# Antibody mutations at the surface of a PqqD family chaperone

The starting design was an antibody Fv modelled against a bacterial PqqD family chaperone of lasso peptide biosynthesis, where it sat across an acidic helix and the loop that follows it.

Target sequence: MTRKLAIYQASNVVAVKDQVSSDLEGESVILHLKSGTYYGLNDVGASIWNLIQEPKKVSELREAILEEYEVEPEQCEREILELLQQLAAKELIEVKNEAVV

Starting design: VH: QVQLVQSGAEVKKPGASVKVSCKASGYTFTFYAIHWVRQAPGQGLEWMGRIIPSVNWIKYAPRLQDRVTMTRDTSTSTVYMELSSLRSEDTAVYYCARSPPRSGGTLDYWGQGTTVTVSS VL: DVVMTQSPLSLPVTLGQPASISCKSSQSLLNRYGKISLNWFQQRPGQSPRRLIYEISKRDSGVPDRFSGSGSGTDFTLKISRVEAEDVGVYYCMQKLNGRITFGQGTRLEIK

This is the structural model for those sequences.
Amino acid sequence: MTRKLAIYQASNVVAVKDQVSSDLEGESVILHLKSGTYYGLNDVGASIWNLIQEPKKVSELREAILEEYEVEPEQCEREILELLQQLAAKELIEVKNEAVV
Amino acid sequence: QVQLVQSGAEVKKPGASVKVSCKASGYTFTFYAIHWVRQAPGQGLEWMGRIIPSVNWIKYAPRLQDRVTMTRDTSTSTVYMELSSLRSEDTAVYYCARSPPRSGGTLDYWGQGTTVTVSS
Amino acid sequence: DVVMTQSPLSLPVTLGQPASISCKSSQSLLNRYGKISLNWFQQRPGQSPRRLIYEISKRDSGVPDRFSGSGSGTDFTLKISRVEAEDVGVYYCMQKLNGRITFGQGTRLEIK
């Protein structure tokens, strides 16, 4: 349940519905309804959070963040995955990987 | 061989809308942002907004956000900019331009421009 | 928003002489990752803008080496070491920060 998930460039991620969030001057605050816990995101994290209100592939998130924020590709990949792992650990996102064929 | 080909010139009356297309070729369309920039006669460049086609992430310039709509059709590698409630000051050449997905500057390739004339 | 201010707005230059265009931003252009997106464009009469310089000082492919960019913080400069007749046009600086773009007012370069 609170295990680290394997999250890849091809993974699809989406925010869970059991939360509410609002933007505060480019940042986001998320209330996880089940736990009653608040979680704060800076402007880059808020952008990712807003994008994943609908299912998105991690590679699509990476390209959008690279374009928007002018971050180096390796740093971008690392920071996106770190954020997604944190959100998964808080049960704020669902992660779907393709079946092995 | 990157190309951005825009739709042809338009003449409109005040209060109408205009929709300009920008068809991309020669690169992976969905990974590059497309920006719209306009230039009134004898004036400088004004950024209107951008769309990132892969995630449909759109930002508008605040001055225009009430009247501009940007859309894309990934099946035809085309983006559209629609400006409503046209006024005479909207007379301009409208450009689309591409932004690379990695490192560095932006607006590396430009369309040929679309002249929109708003007159009574 | 970030305001980009160019000077001069009109720049008459003798052929073969150097030209210098200043661009100043109303705030630091440094993003959270230590990068600056400051760009220079040339627009020849009747043409679309063409990118000359990106990331302050990097010359685009096919741009002559007489064009150079420099600067830091809020102050940026485009230099043309020896102006040629084909350099006539309007030059714009442009910044991108957090996905938003603003242009300078433009500098019209003309041959005296």

All structures here were computed, so every effect on binding is a prediction rather than a measurement. HC and LC mark the binder's heavy and light chains, each numbered sequentially.

The heavy chain covered the helix. HC R50 and K59 formed salt bridges with target E68, while HC V55 and W57 lay against a patch around target L51. The light chain followed the target loop from Y69 to E72, with LC K96 pairing with target E67 and E70. Each design was compared with the reference, meaning the best design up to that point.

## The CDR-H2 patch and the CDR-L1 edge

HC V55Y replaced a valine that rested against target L51, K56 and E60. The design was far inferior by the score. It could not be placed reliably on the target, so its contacts were unknown, but a tyrosine ring may have been too bulky for the valine's space.

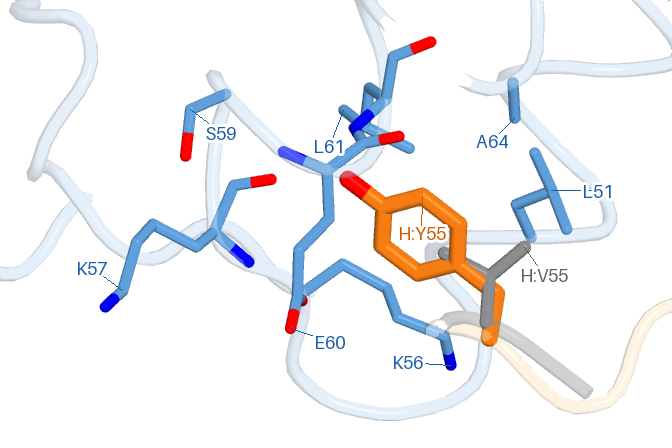
HC V55Y is overlaid on the reference pose near target L51, K56 and E60, with the old side chain gray, the new one orange and target residues blue. These views use one predicted model apiece and draw its polar contacts as dashes; the text counts only contacts that most of the models share.

LC R32K exchanged an arginine that formed a salt bridge with target D43 and touched V44. This design was expected to be a much weaker binder, and it too had no dependable pose. Since lysine kept the charge, arginine's longer reach or its broad hydrogen-bonding group probably mattered.

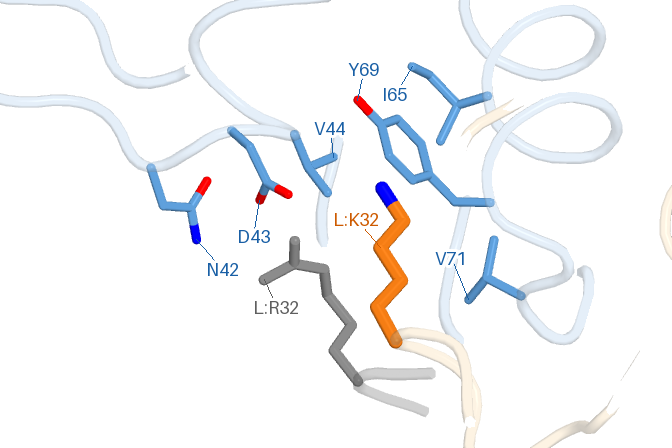
LC R32K is overlaid on the reference pose beside target N42, D43 and V44.

LC K35Y changed a lysine that was paired with target E72. The modelled interaction got stronger, and this design became the reference. The tyrosine lay against target E70 and E72 and hydrogen-bonded to E72, which suggested that a ring with a polar tip could stand in for the salt bridge.

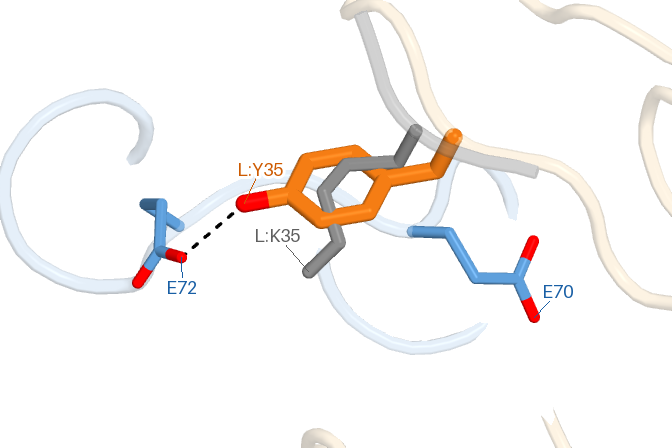
LC K35Y is shown with target E70 and E72.

LC Y35D put aspartate in place of that tyrosine beside target E70 and E72. It was a far poorer predicted binder, so tyrosine stayed. No trustworthy pose emerged, although repulsion between the new carboxylate and the glutamates was a likely cause.

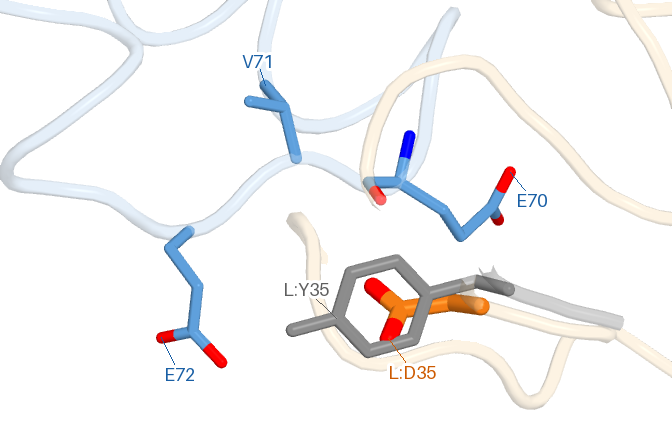
LC Y35D is overlaid on the reference pose near target E70, V71 and E72.

## Along the acidic helix

HC P100D+P101Y replaced adjacent CDR-H3 prolines. HC P100 only grazed target E67, while HC P101 touched E63 and made a backbone hydrogen bond with E67. The pair was predicted to stabilize the complex and was carried forward.

HC Y101 kept a backbone bond to target E67, spread over E63, L66 and E67, and hydrogen-bonded to E63. HC R102 also gained a salt bridge with E63. These gains apparently outweighed placing HC D100 near the like charge of target E67 and losing the contacts of LC Y33 with target Y69 and E79. Neither mutation was tested alone, so neither could take sole credit.

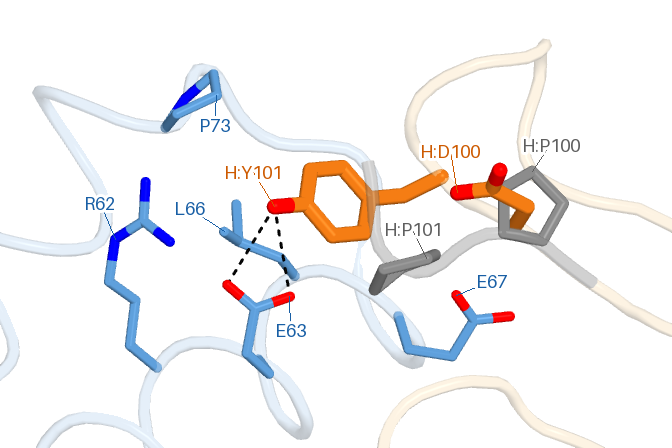
HC P100D+P101Y is shown near target E63, L66 and E67, with the previous binder overlaid on the new pose.

HC A33N enlarged an alanine that sat against target E67. The design was inferior by the score and was set aside. The asparagine hydrogen-bonded to E67, and LC Y33 regained its bond to target E79, but HC I52 lost contact with target E67 and HC W57 with I65. The larger side chain may have gained its bond at the expense of its neighbours' packing.

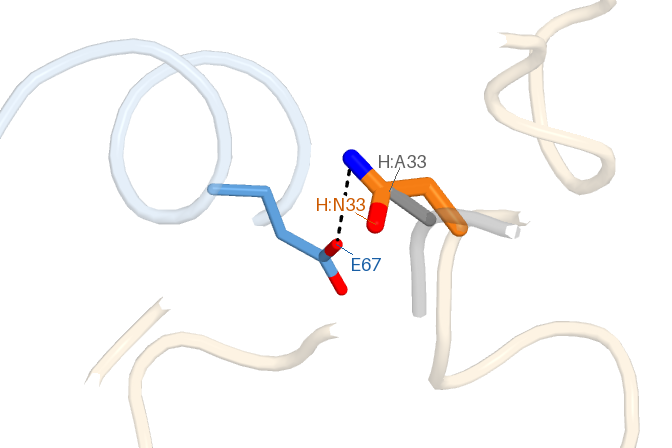
HC A33N is shown beside target E67.

HC F31D removed a phenylalanine that leaned on target E63. The result was a better predicted binder and became the reference. The aspartate made no lasting contact with the target, while LC K96 gained one with target E68. These contacts did not clearly explain the improvement.

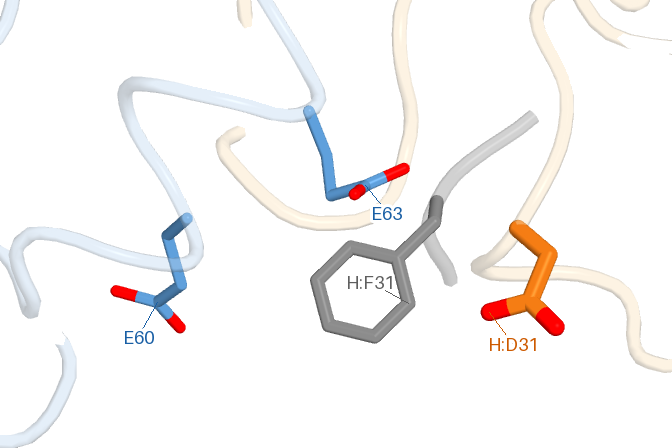
HC F31D is shown with target E60 and E63.

HC W57E + LC G99A altered both chains. The tryptophan had covered target S47, L51, A64, I65 and E68, and the glycine had shared a backbone hydrogen bond with E68. The modelled interaction got weaker, and neither mutation was kept.

HC E57 formed a salt bridge with target K56, and LC A99 touched target E68 without the backbone bond. HC R50 switched its salt bridge from target E68 to E67, and HC V55 lost contact with target L51 and K56. A new charge pair probably could not repay the lost packing and backbone bond, though each mutation's share was unresolved.

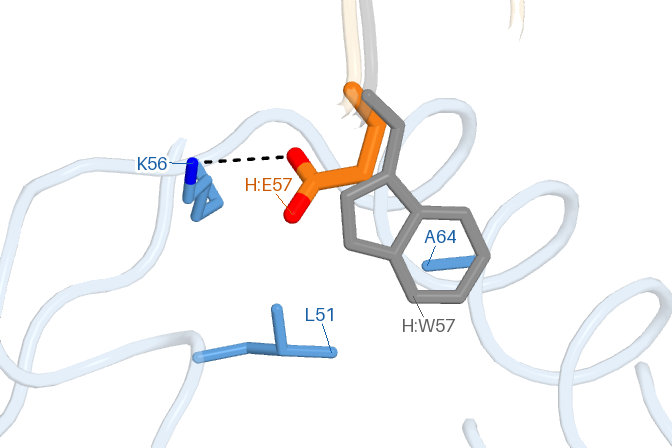
HC W57E is shown near target L51, K56 and A64, with the previous binder overlaid on the new pose.

## The light chain and the target loop

LC N98S shortened an asparagine that touched target Y69. The design was about equal by the score, and the reference stood. Serine kept that contact and added a hydrogen bond to target D43, which may have been worth little more than the bonds to water it replaced.

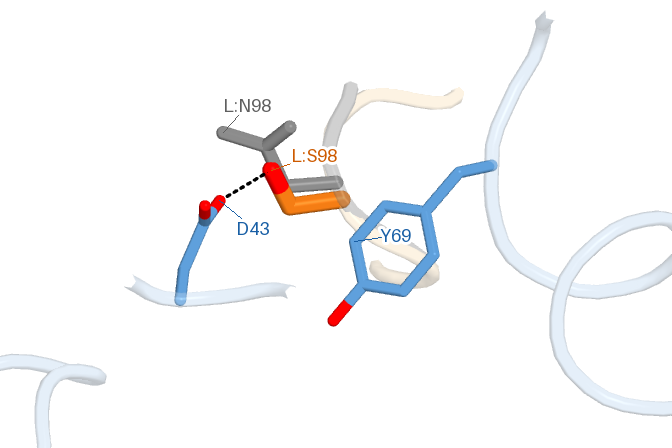
LC N98S is shown with target D43 and Y69.

LC Y35K restored the original lysine where tyrosine now contacted target E70, V71 and E72 and hydrogen-bonded to E72. Predicted binding was essentially unchanged, and tyrosine was retained. Lysine lay against E70 and E72 and recovered its salt bridge with E72. Both residues evidently suited these glutamates, and tyrosine's earlier advantage may have depended on the heavy chain, which had since changed.

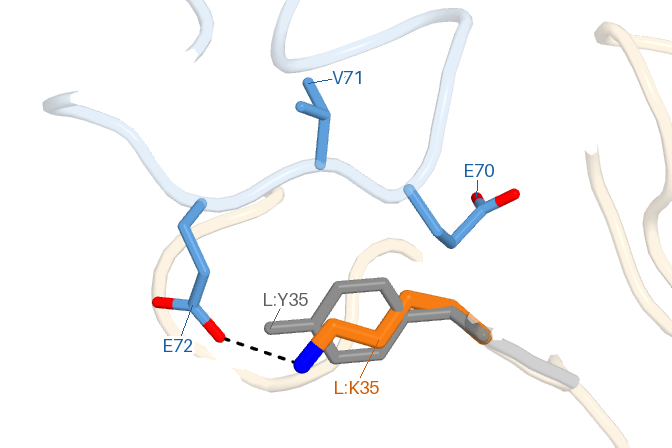
LC Y35K is shown with target E70, V71 and E72.

LC N98D gave a negative charge to the position where asparagine met target Y69. The modelled interaction stayed about as strong, leaving the reference in place. Aspartate preserved the Y69 contact while lying near the like charge of target D43. As with serine, keeping Y69 seemed to count for more than the chemistry facing D43.

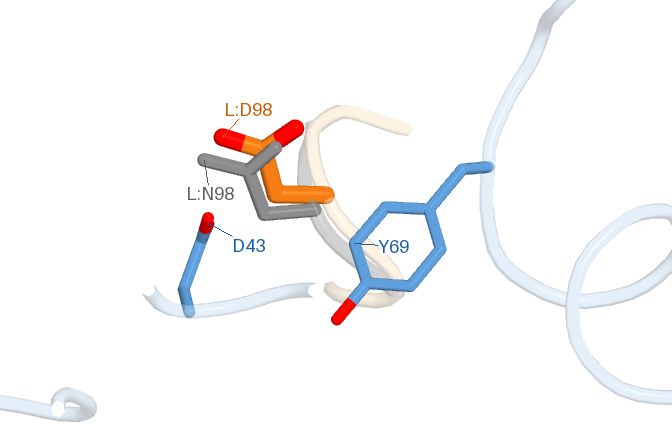
LC N98D is shown beside target D43 and Y69.

## CDR-H3 and the flanks of the site

HC R102G removed the side chain that formed a salt bridge with target E63. The mutation was predicted to destabilize the complex greatly. Glycine only brushed target L66 and E70, HC Y101 lost its hydrogen bond to E63, and LC K96 traded packing on target E68 and E70 for a salt bridge with E67. The arginine probably both complemented the acidic helix and helped hold CDR-H3 in position.

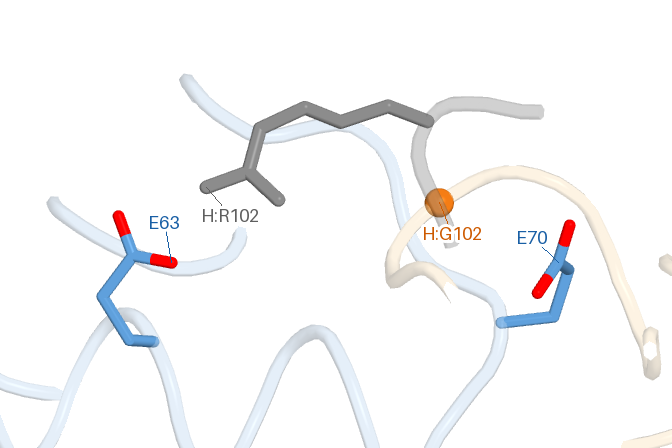
HC R102G is shown with target E63 and E70.

HC V55I + LC R32S changed the valine against target L51, K56 and E60, together with the arginine that touched target N42 and paired with D43. This design was expected to be a weaker binder and was not kept. Isoleucine held L51 and E60 and exchanged K56 for A64, serine found no stable partner, and LC Y33 regained its bond to target E79. Losing the D43 salt bridge was a plausible cost, but the added bulk at HC 55 could also have contributed.

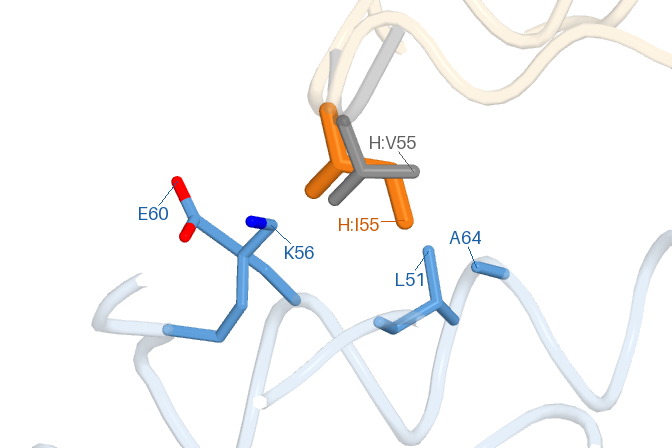
HC V55I is shown among target L51, K56, E60 and A64.

LC Y33S+G99Y replaced the tyrosine lying on target V71 and Q75 and the glycine bonded to the backbone of target E68. By the score, it was far inferior to the reference. LC S33 scarcely reached target V71 and E72, LC Y99 touched E68 without the backbone bond, and LC Y35 lost its hold on E72. Removing a ring at one site, adding one at the other, or both could have been responsible.

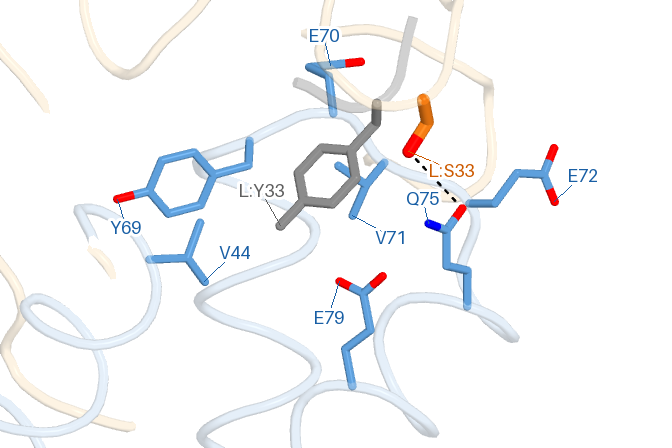
LC Y33S is shown near target V71, E72, Q75 and E79.

LC Y33I changed only the tyrosine on target V71 and Q75. The modelled interaction got much weaker. Isoleucine settled against target E70, V71 and E72 and did not reach Q75. LC Y35 lost its contacts with target E72, and HC Y101 its packing on E63. New contacts from LC R32 to target V71 and LC K96 to E67 did not compensate. Hydrophobicity alone seemed insufficient, and the long, flat tyrosine may have helped keep its neighbours aligned.

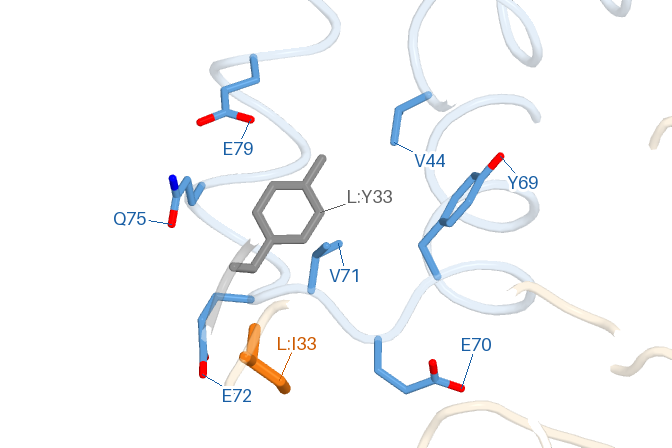
LC Y33I is shown near target E70, V71, E72 and Q75.

## The whole interface

The best design overall combined HC F31D+P100D+P101Y with LC K35Y. It was far superior to the starting design by the score, and its interface was modelled with confidence.

Final design: VH: QVQLVQSGAEVKKPGASVKVSCKASGYTFTDYAIHWVRQAPGQGLEWMGRIIPSVNWIKYAPRLQDRVTMTRDTSTSTVYMELSSLRSEDTAVYYCARSDYRSGGTLDYWGQGTTVTVSS VL: DVVMTQSPLSLPVTLGQPASISCKSSQSLLNRYGYISLNWFQQRPGQSPRRLIYEISKRDSGVPDRFSGSGSGTDFTLKISRVEAEDVGVYYCMQKLNGRITFGQGTRLEIK

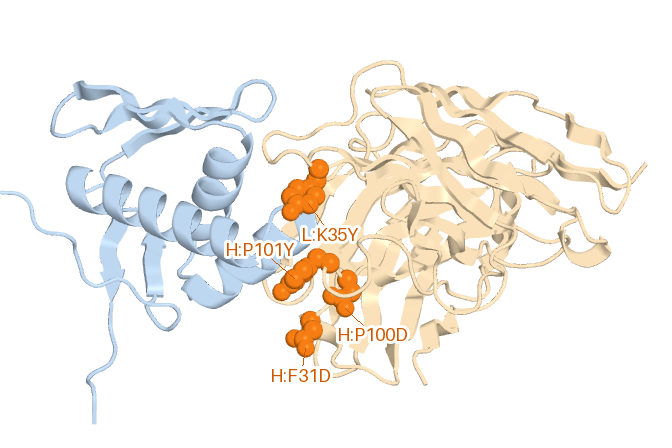
The final complex is shown with the target pale blue, the binder pale orange and the side chains that differ from the start as orange spheres.

The predictions favored a binder that met this acidic surface with positive charges and aromatic rings. The charge pairs joined HC R50 and K59 to target E68, HC R102 to E63, LC K96 to E70 and LC R32 to D43, where lysine was no substitute. Packing came from compact HC V55 and broad HC W57 around target L51, HC Y101 along the helix (introduced with HC D100), and LC Y33 on target V71 and Q75.

The predictions also favored alanine over asparagine at HC 33 and aspartate over phenylalanine at HC 31. LC 35 accepted tyrosine or lysine, and LC 98 tolerated asparagine, serine or aspartate. The changes to avoid were an acid at LC 35, a large ring at HC 55, and loss of HC R102, LC R32 or LC Y33. Keeping HC W57 and LC G99 also looked prudent, although they were changed only in paired mutations.